The target was an aminoglycoside phosphotransferase from Actinomycetes.

Target sequence: MHPQLALALEPVLRDLRATGGPLPRVVPSDWPGDGGVAGAMLWHSDGSGSGISVVLDRPAAEQVAHVTDVVHDWVVEELWGTAPTNWPPCPGHPESHPLEVRRSGDAVEWVCPADGTAVRRVGDLG

Starting binder sequence: MLRVRARARLAVNPDDELQARILLRDAETNAAVGVVEVYSDNMPEEDLRRLVEEIEATDGAFPVDIQEDSGERVRVTFTSLDGTITVRARLKR

Modelled complex:
Amino acid sequence: MHPQLALALEPVLRDLRATGGPLPRVVPSDWPGDGGVAGAMLWHSDGSGSGISVVLDRPAAEQVAHVTDVVHDWVVEELWGTAPTNWPPCPGHPESHPLEVRRSGDAVEWVCPADGTAVRRVGDLG
Amino acid sequence: MLRVRARARLAVNPDDELQARILLRDAETNAAVGVVEVYSDNMPEEDLRRLVEEIEATDGAFPVDIQEDSGERVRVTFTSLDGTITVRARLKR
Repeated sequence: MHPQLALALEPVLRDLRATGGPLPRVVPSDWPGDGGVAGAMLWHSDGSGSGISVVLDRPAAEQVAHVTDVVHDWVVEELWGTAPTNWPPCPGHPESHPLEVRRSGDAVEWVCPADGTAVRRVGDLG
Repeated sequence: MLRVRARARLAVNPDDELQARILLRDAETNAAVGVVEVYSDNMPEEDLRRLVEEIEATDGAFPVDIQEDSGERVRVTFTSLDGTITVRARLKR
């Protein structure tokens, strides 16, 4: 796996491990080297899967925010029909909506969509 | 009529068929409200790629209409400023 993609994935994967969420099976996918993109596949438990990528040499917070957003959608799809999809649970509204990812400068945070409150940095849910 | 933010991606199912997966989130709460799956046997693969590109290029919330078709299939209509797109799909609940 390209090191920038691996570094961008680590915070959200750490959050999934810490909270007992489902983990994607991540398989590197070698994109054509021209154009500066690194990719992988995220596989679901049913054998289906979709791609994830980063634009290389972009600010780390940009890469983390993008990757976290893609993995969040993957988690919702993985849970769909078998478990509640409000991951990560918003502490003030744990049964109604999940936290969402927001970038603020160099910070990437889980934020309550109802009031805009930053709850934790991505990677720090545990 | 439901207003959503949509995210779309190409996916490969277990039978190696290409599909578009469209995650619908409520425009106000961001809560997931549906997963729409458009299979390649309902739409040529080039049209699936175009559908994903068009949804991903759409910024902000827009209306979606979901109508029963037959069995577990639905017709999903996405309405944007440039027009409407209607697809035959499965809706996972």

All structures and binding effects described here were computed, not measured.

The first round tested Lys92Val, which would probably have left binding to the target about the same. In a loop of the binder, Lys92 had rested against the target's Trp80 and made a backbone hydrogen bond to it. Valine gave up the packing but kept the hydrogen bond, and elsewhere the binder's Arg9 lost its contacts with target Ser50 and Glu77. The lysine side chain therefore seemed to add little. The starting binder remained the best design so far.

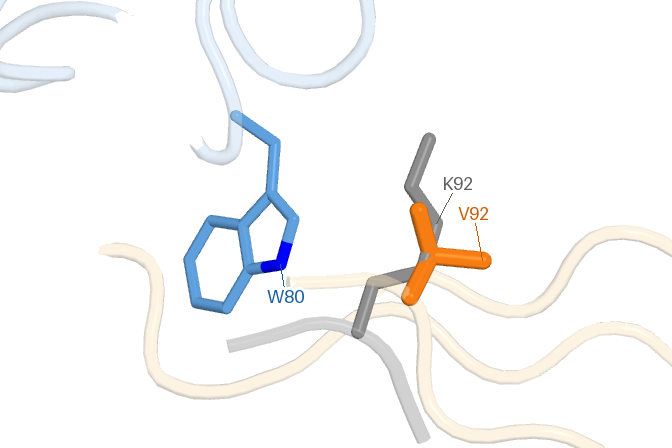
Lys92Val is shown beside target Trp80, with the old side chain in gray, the new one in orange and the target residue in blue. Throughout, dashed lines are the polar contacts of just the one model drawn; a bond that most other predictions lack is treated as absent in the text.

Judged against the best design so far, the Ala32Met variant of round 2 had a looser predicted hold on the target. The small loop alanine had lain against target Trp80, and methionine reached Val76 and Thr85 as well. However, the binder's Leu23 lost its packing with target Val76, as did its Pro14 with target Gly47. The longer side chain may have made its own contacts at the expense of others, and it was not kept.

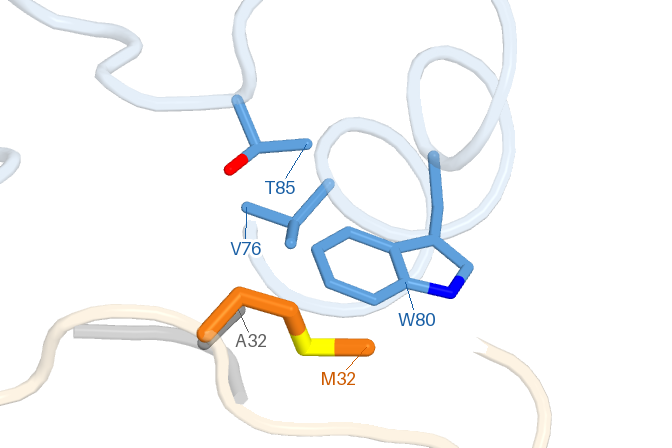
Ala32Met is shown with target Val76, Trp80 and Thr85.

When Ala32Gly + Arg93Gly was put into the binder in round 3, predicted affinity fell. Without its methyl group, residue 32 only grazed target Trp80, while loop residue 93 had little contact before or after. Lost packing or the flexibility of glycine could have been responsible, but the effects of the two mutations could not be separated. Both were dropped.

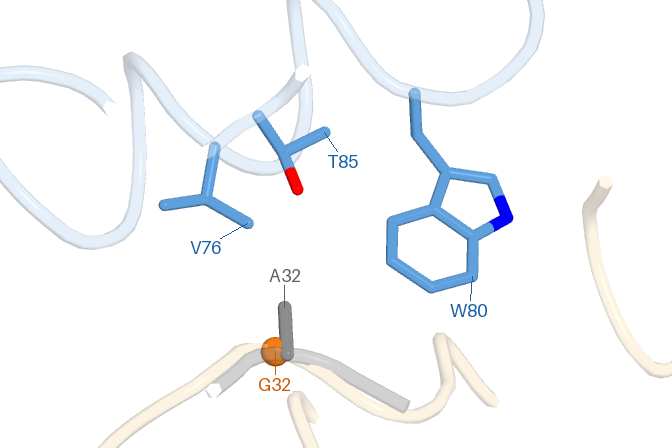
Ala32Gly is shown with target Val76, Trp80 and Thr85.

The outcome of Arg7Glu in round 4 was a large loss of predicted binding. On the binder's first strand, Arg7 had formed salt bridges with the target's helical residues Asp69 and Asp73. The variant could not be placed reliably on the target, so its contacts were unknown. A carboxylate facing two aspartates would presumably have turned attraction into repulsion. Arginine stayed.

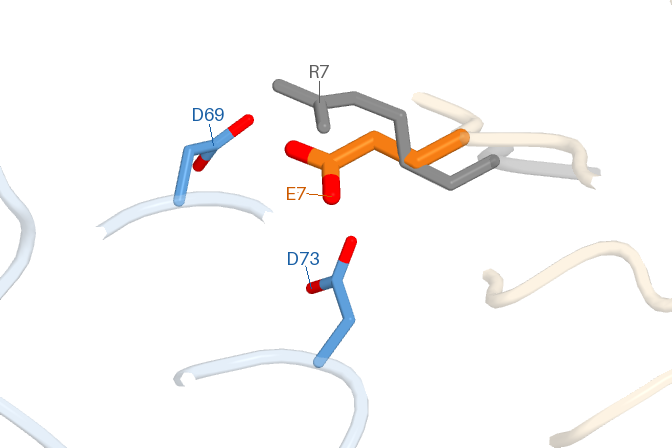
Arg7Glu is shown with target Asp69 and Asp73.

Round 5 introduced Arg25Glu, and relative to the best design so far, modelled binding deteriorated sharply. Arg25, on the binder's second strand, had also paired with target Asp73, and again the variant gave no trustworthy model of the complex. The mutation was discarded. Together, the two charge reversals suggested that this acidic part of the target needed positive partners.

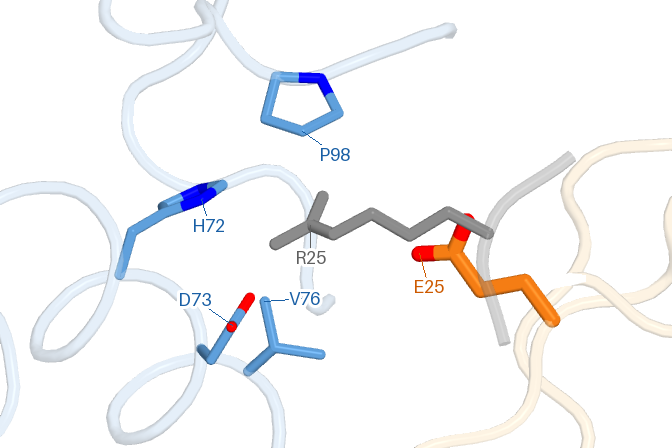
Arg25Glu is shown with target His72, Asp73, Val76 and Pro98.

Asn13Asp, in round 6, would probably have made little difference to binding. Both side chains at this first-strand position only brushed target Ser48. A hydrogen bond appeared between the binder's Asn30 and the backbone of target Leu99, without evident benefit. An added negative charge thus seemed tolerable where it replaced no salt bridge, although the mutation was not carried forward.

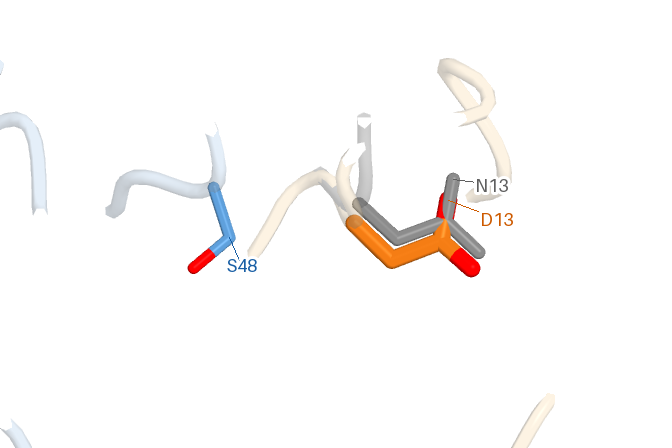
Asn13Asp is shown with target Ser48.

Compared with the best design so far, the Leu23Phe variant of round 7 was predicted to hold the target less firmly. The second-strand leucine had fitted against target Asp73 and Val76, whereas phenylalanine lay against Asp73 and Glu77. The binder gained contacts through Arg7, Ala11 and Arg25, but target Trp80 lost its packing with binder Val35 and its backbone hydrogen bond with binder Lys92. The bulky ring may have shifted the way the binder sat, and leucine was retained.

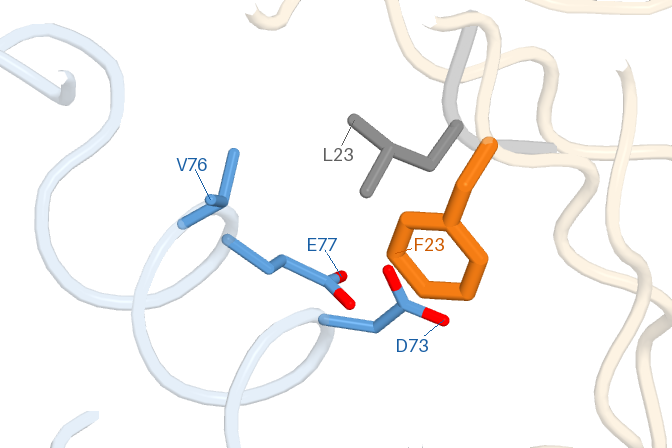
Leu23Phe is shown with target Asp73, Val76 and Glu77.

When Leu23Arg was introduced in round 8, predicted affinity fell steeply. No dependable arrangement of the complex emerged to compare with leucine's packing on target Asp73 and Val76. Nearby acidic residues evidently did not make every position suitable for a positive charge. Taken with the phenylalanine result, this pointed to a site suited to a medium-sized aliphatic side chain, and leucine again stayed.

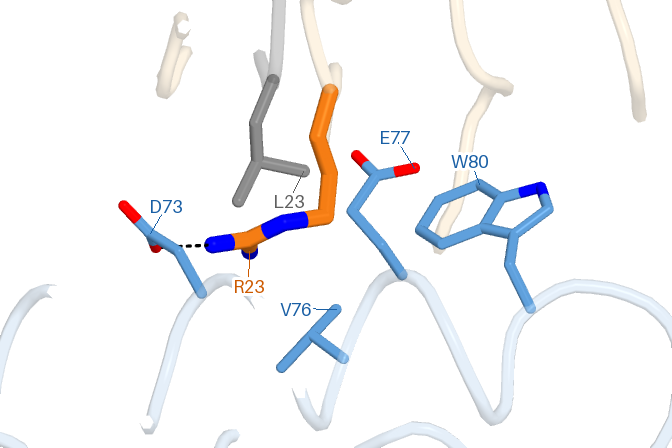
Leu23Arg is shown with target Asp73, Val76, Glu77 and Trp80.

The result of Ala11Val in round 9 was a gain in predicted binding. The first-strand alanine had lightly touched target Gly49 and Ser50. Valine added only a glancing contact with Ser48, against which the binder's Pro14 no longer packed, so the contacts did not explain the gain. Beta-branched residues favor strands, and valine may have steadied the segment where binder Val12 hydrogen-bonded to target Gly49. This variant became the best design so far.

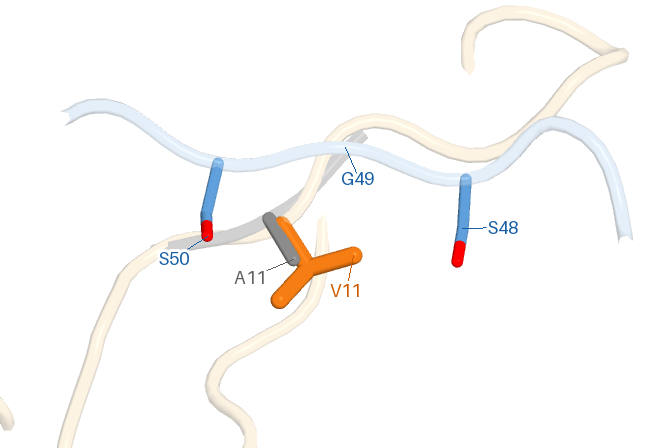
Ala11Val is shown with target Ser48, Gly49 and Ser50.

Round 10 added Ala32Trp + Val33Ile to that design, and computed binding deteriorated greatly. Tryptophan lay against target Val76 as well as Trp80, while residue 33, on the third strand, lost its faint contact with Trp80. Despite some new packing by binder Val11 and Pro14, the salt bridge from binder Arg25 to target Asp73 disappeared, as did the contact of binder Thr29 with target His97. Crowding by the large ring would fit the earlier methionine result, but Val33Ile could also have contributed. Neither was kept.

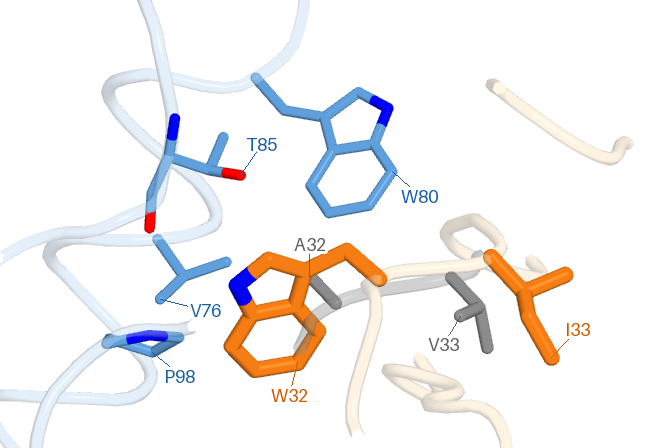
Ala32Trp + Val33Ile is shown with target Val76, Trp80, Thr85 and Pro98.

Gly34Ala, in round 11, was predicted to improve binding. This third-strand position only skimmed target Trp80 with either residue, and no change in contacts accounted for the result. Alanine restricts the backbone more than glycine does, so it may have helped the strand hold its shape. The mutation joined Ala11Val in the best design so far.

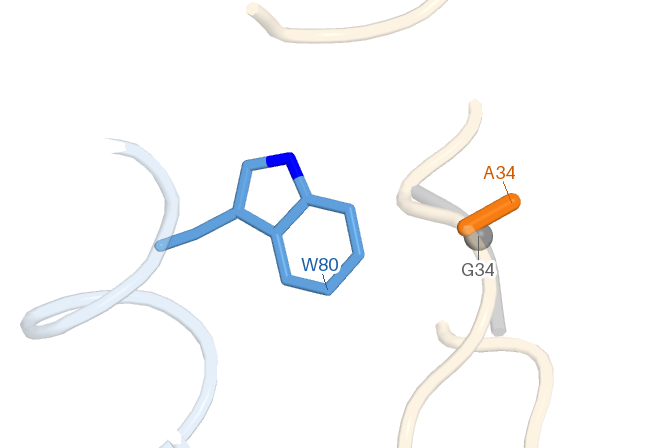
Gly34Ala is shown with target Trp80.

Judged against that design, the Val12Ser variant of round 12 had a predicted hold that was neither firmer nor looser. Both residues made the same hydrogen bond from the binder's first strand to target Gly49. Because this bond joined backbone to backbone, it probably depended little on the side chain. Valine was left in place.

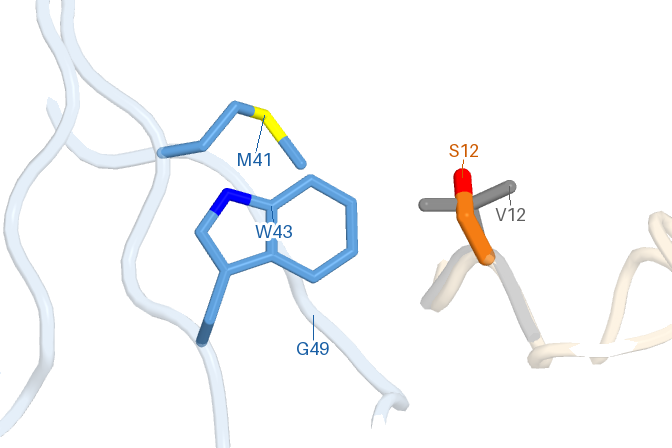
Val12Ser is shown with target Met41, Trp43 and Gly49.

When Arg9Tyr + Leu81Pro was put into the binder in round 13, predicted affinity rose. On the first strand, Arg9 had made a salt bridge with target Glu77, hydrogen-bonded to Ser50 and lain against Ser50 and Trp74. Tyrosine instead packed against target Val70 and Asp73 and hydrogen-bonded to Asp73, a role suited to an aromatic ring bearing a hydroxyl. Elsewhere, binder Asn30 engaged target Leu99 and Glu100, binder Arg7 moved its packing from Asp73 to Asp69, and binder Ala32 lost its packing with Trp80.

Loop residue 81 had no lasting contact with the target as either leucine or proline. Tyrosine was thus the more visible change, but proline might have stiffened its loop, and neither was tested alone. Both were carried forward.

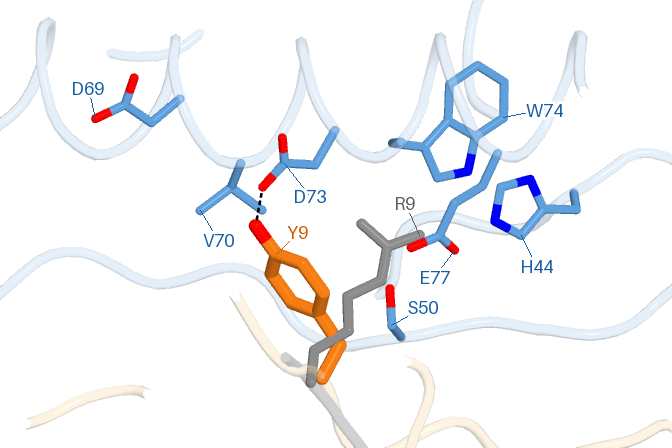
Arg9Tyr is shown with target His44, Ser50, Asp69, Val70, Asp73, Trp74 and Glu77.

The outcome of Val33Leu + Arg93Leu in round 14 was a large loss of predicted binding. Both binder positions remained at the fringe of target Trp80. The binder's Tyr9 exchanged packing with target Val70 for Ser50, and its Arg7 and Val12 gained packing with target Asp73 and Met41, respectively. These shifts did not readily explain so great a loss, which could not be assigned to either mutation. The pair was dropped.

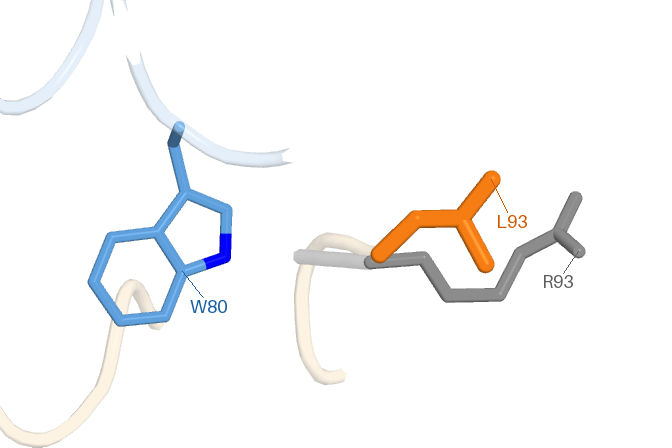
Arg93Leu is shown with target Trp80.

Round 15 introduced Pro63Glu, and relative to the best design so far, modelled binding improved. Neither residue at this fourth-strand position made sustained contact with the target, so the interface offered no explanation. Proline lacks a backbone amide hydrogen and often disrupts a sheet, and replacing it may have supported the binder's fold. The mutation was kept.

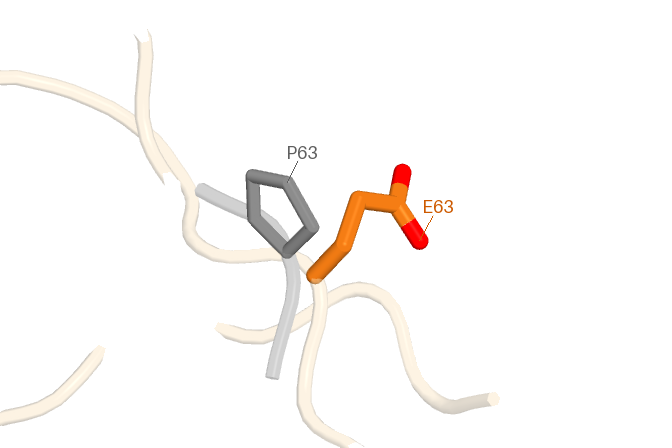
Pro63Glu is shown with no target residue near enough to be drawn.

Val11Ile, in round 16, would probably have left binding much as it was. Isoleucine packed against target Gly49 and Ser50, which valine had only brushed, while binder Ala32 lost its packing with target Val76. The tie fitted the idea that beta-branching, which both residues share, mattered more here than extra contact. The best design so far retained valine.

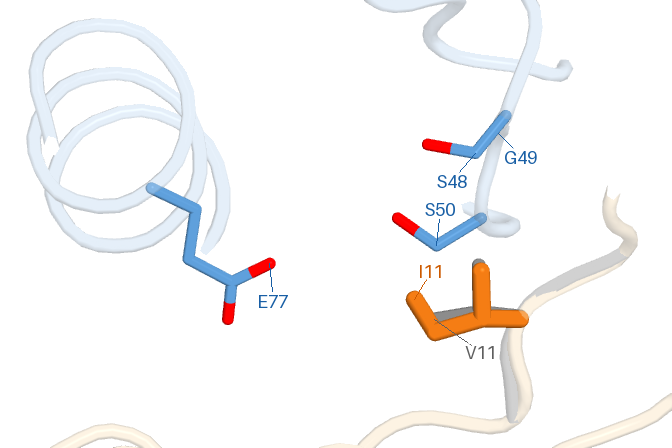
Val11Ile is shown with target Ser48, Gly49, Ser50 and Glu77.

Set against that design, the Arg7Asn variant of round 17 had a looser predicted hold on the target. Asparagine still reached target Asp69 and Asp73, but through hydrogen bonds in place of salt bridges. The neighboring binder Tyr9 also left target Val70 and Asp73 for Glu77. A plain loss with a neutral residue and a large one with glutamate suggested that the positive charge itself mattered, and arginine was retained.

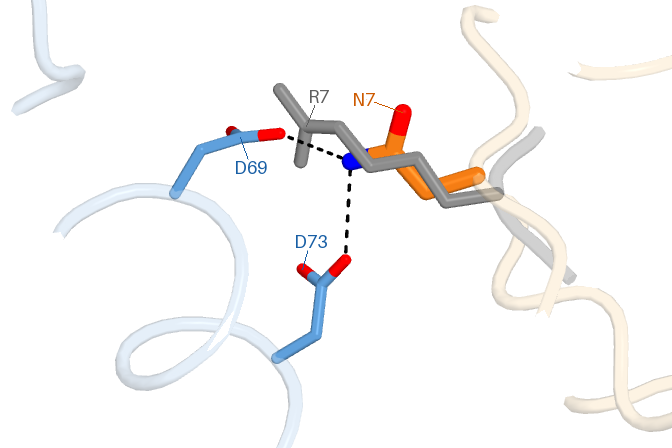
Arg7Asn is shown with target Asp69 and Asp73.

The best design overall came from round 15 and carried Arg9Tyr + Ala11Val + Gly34Ala + Pro63Glu + Leu81Pro. It was predicted to bind far better than the starting binder, and its interface was modelled with confidence.

Final binder sequence: MLRVRARAYLVVNPDDELQARILLRDAETNAAVAVVEVYSDNMPEEDLRRLVEEIEATDGAFEVDIQEDSGERVRVTFTSPDGTITVRARLKR

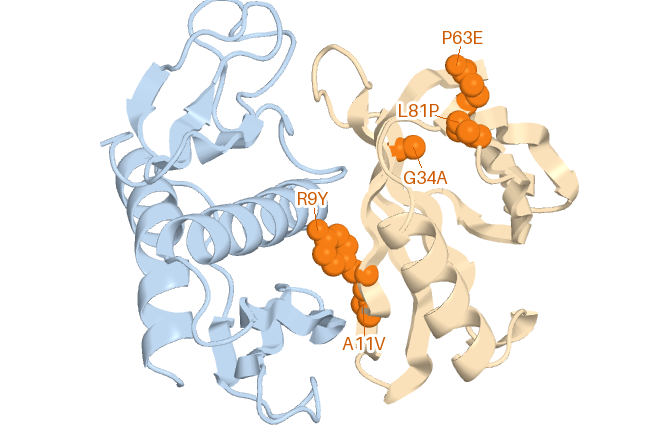
The whole final complex is shown with the target in pale blue, the binder in pale orange and the side chains that differ from the start as orange spheres.

The predictions favored a binder that met the target's acidic helical surface with arginines: Arg7 against Asp69 and Asp73, and Arg25 against Asp73. Binder Arg21 and Arg5 also paired with target Glu77 and Glu100, respectively, although neither was varied. Among these charges, a medium-sized aliphatic residue, Leu23, suited the site on target Asp73 and Val76. Tyr9, favored in combination with Pro81, supplied a ring and a hydrogen bond beside target Val70 and Asp73.

Around this center, the binder's small Ala32 lay against target Val76, its Val35 and Lys92 against Trp80, and its Thr29 and Asn30 against His97, Leu99 and Glu100. The backbone of binder residue 12 bonded to target Gly49 with either valine or serine. The predictions also favored a beta-branched residue at binder position 11, alanine over glycine at 34 and glutamate over proline at 63, possibly because these supported the strands. They disfavored an acidic residue at 7 or 25, the loss of charge at 7, phenylalanine or arginine at 23, and added bulk at 32, even when the larger side chain touched more of the target.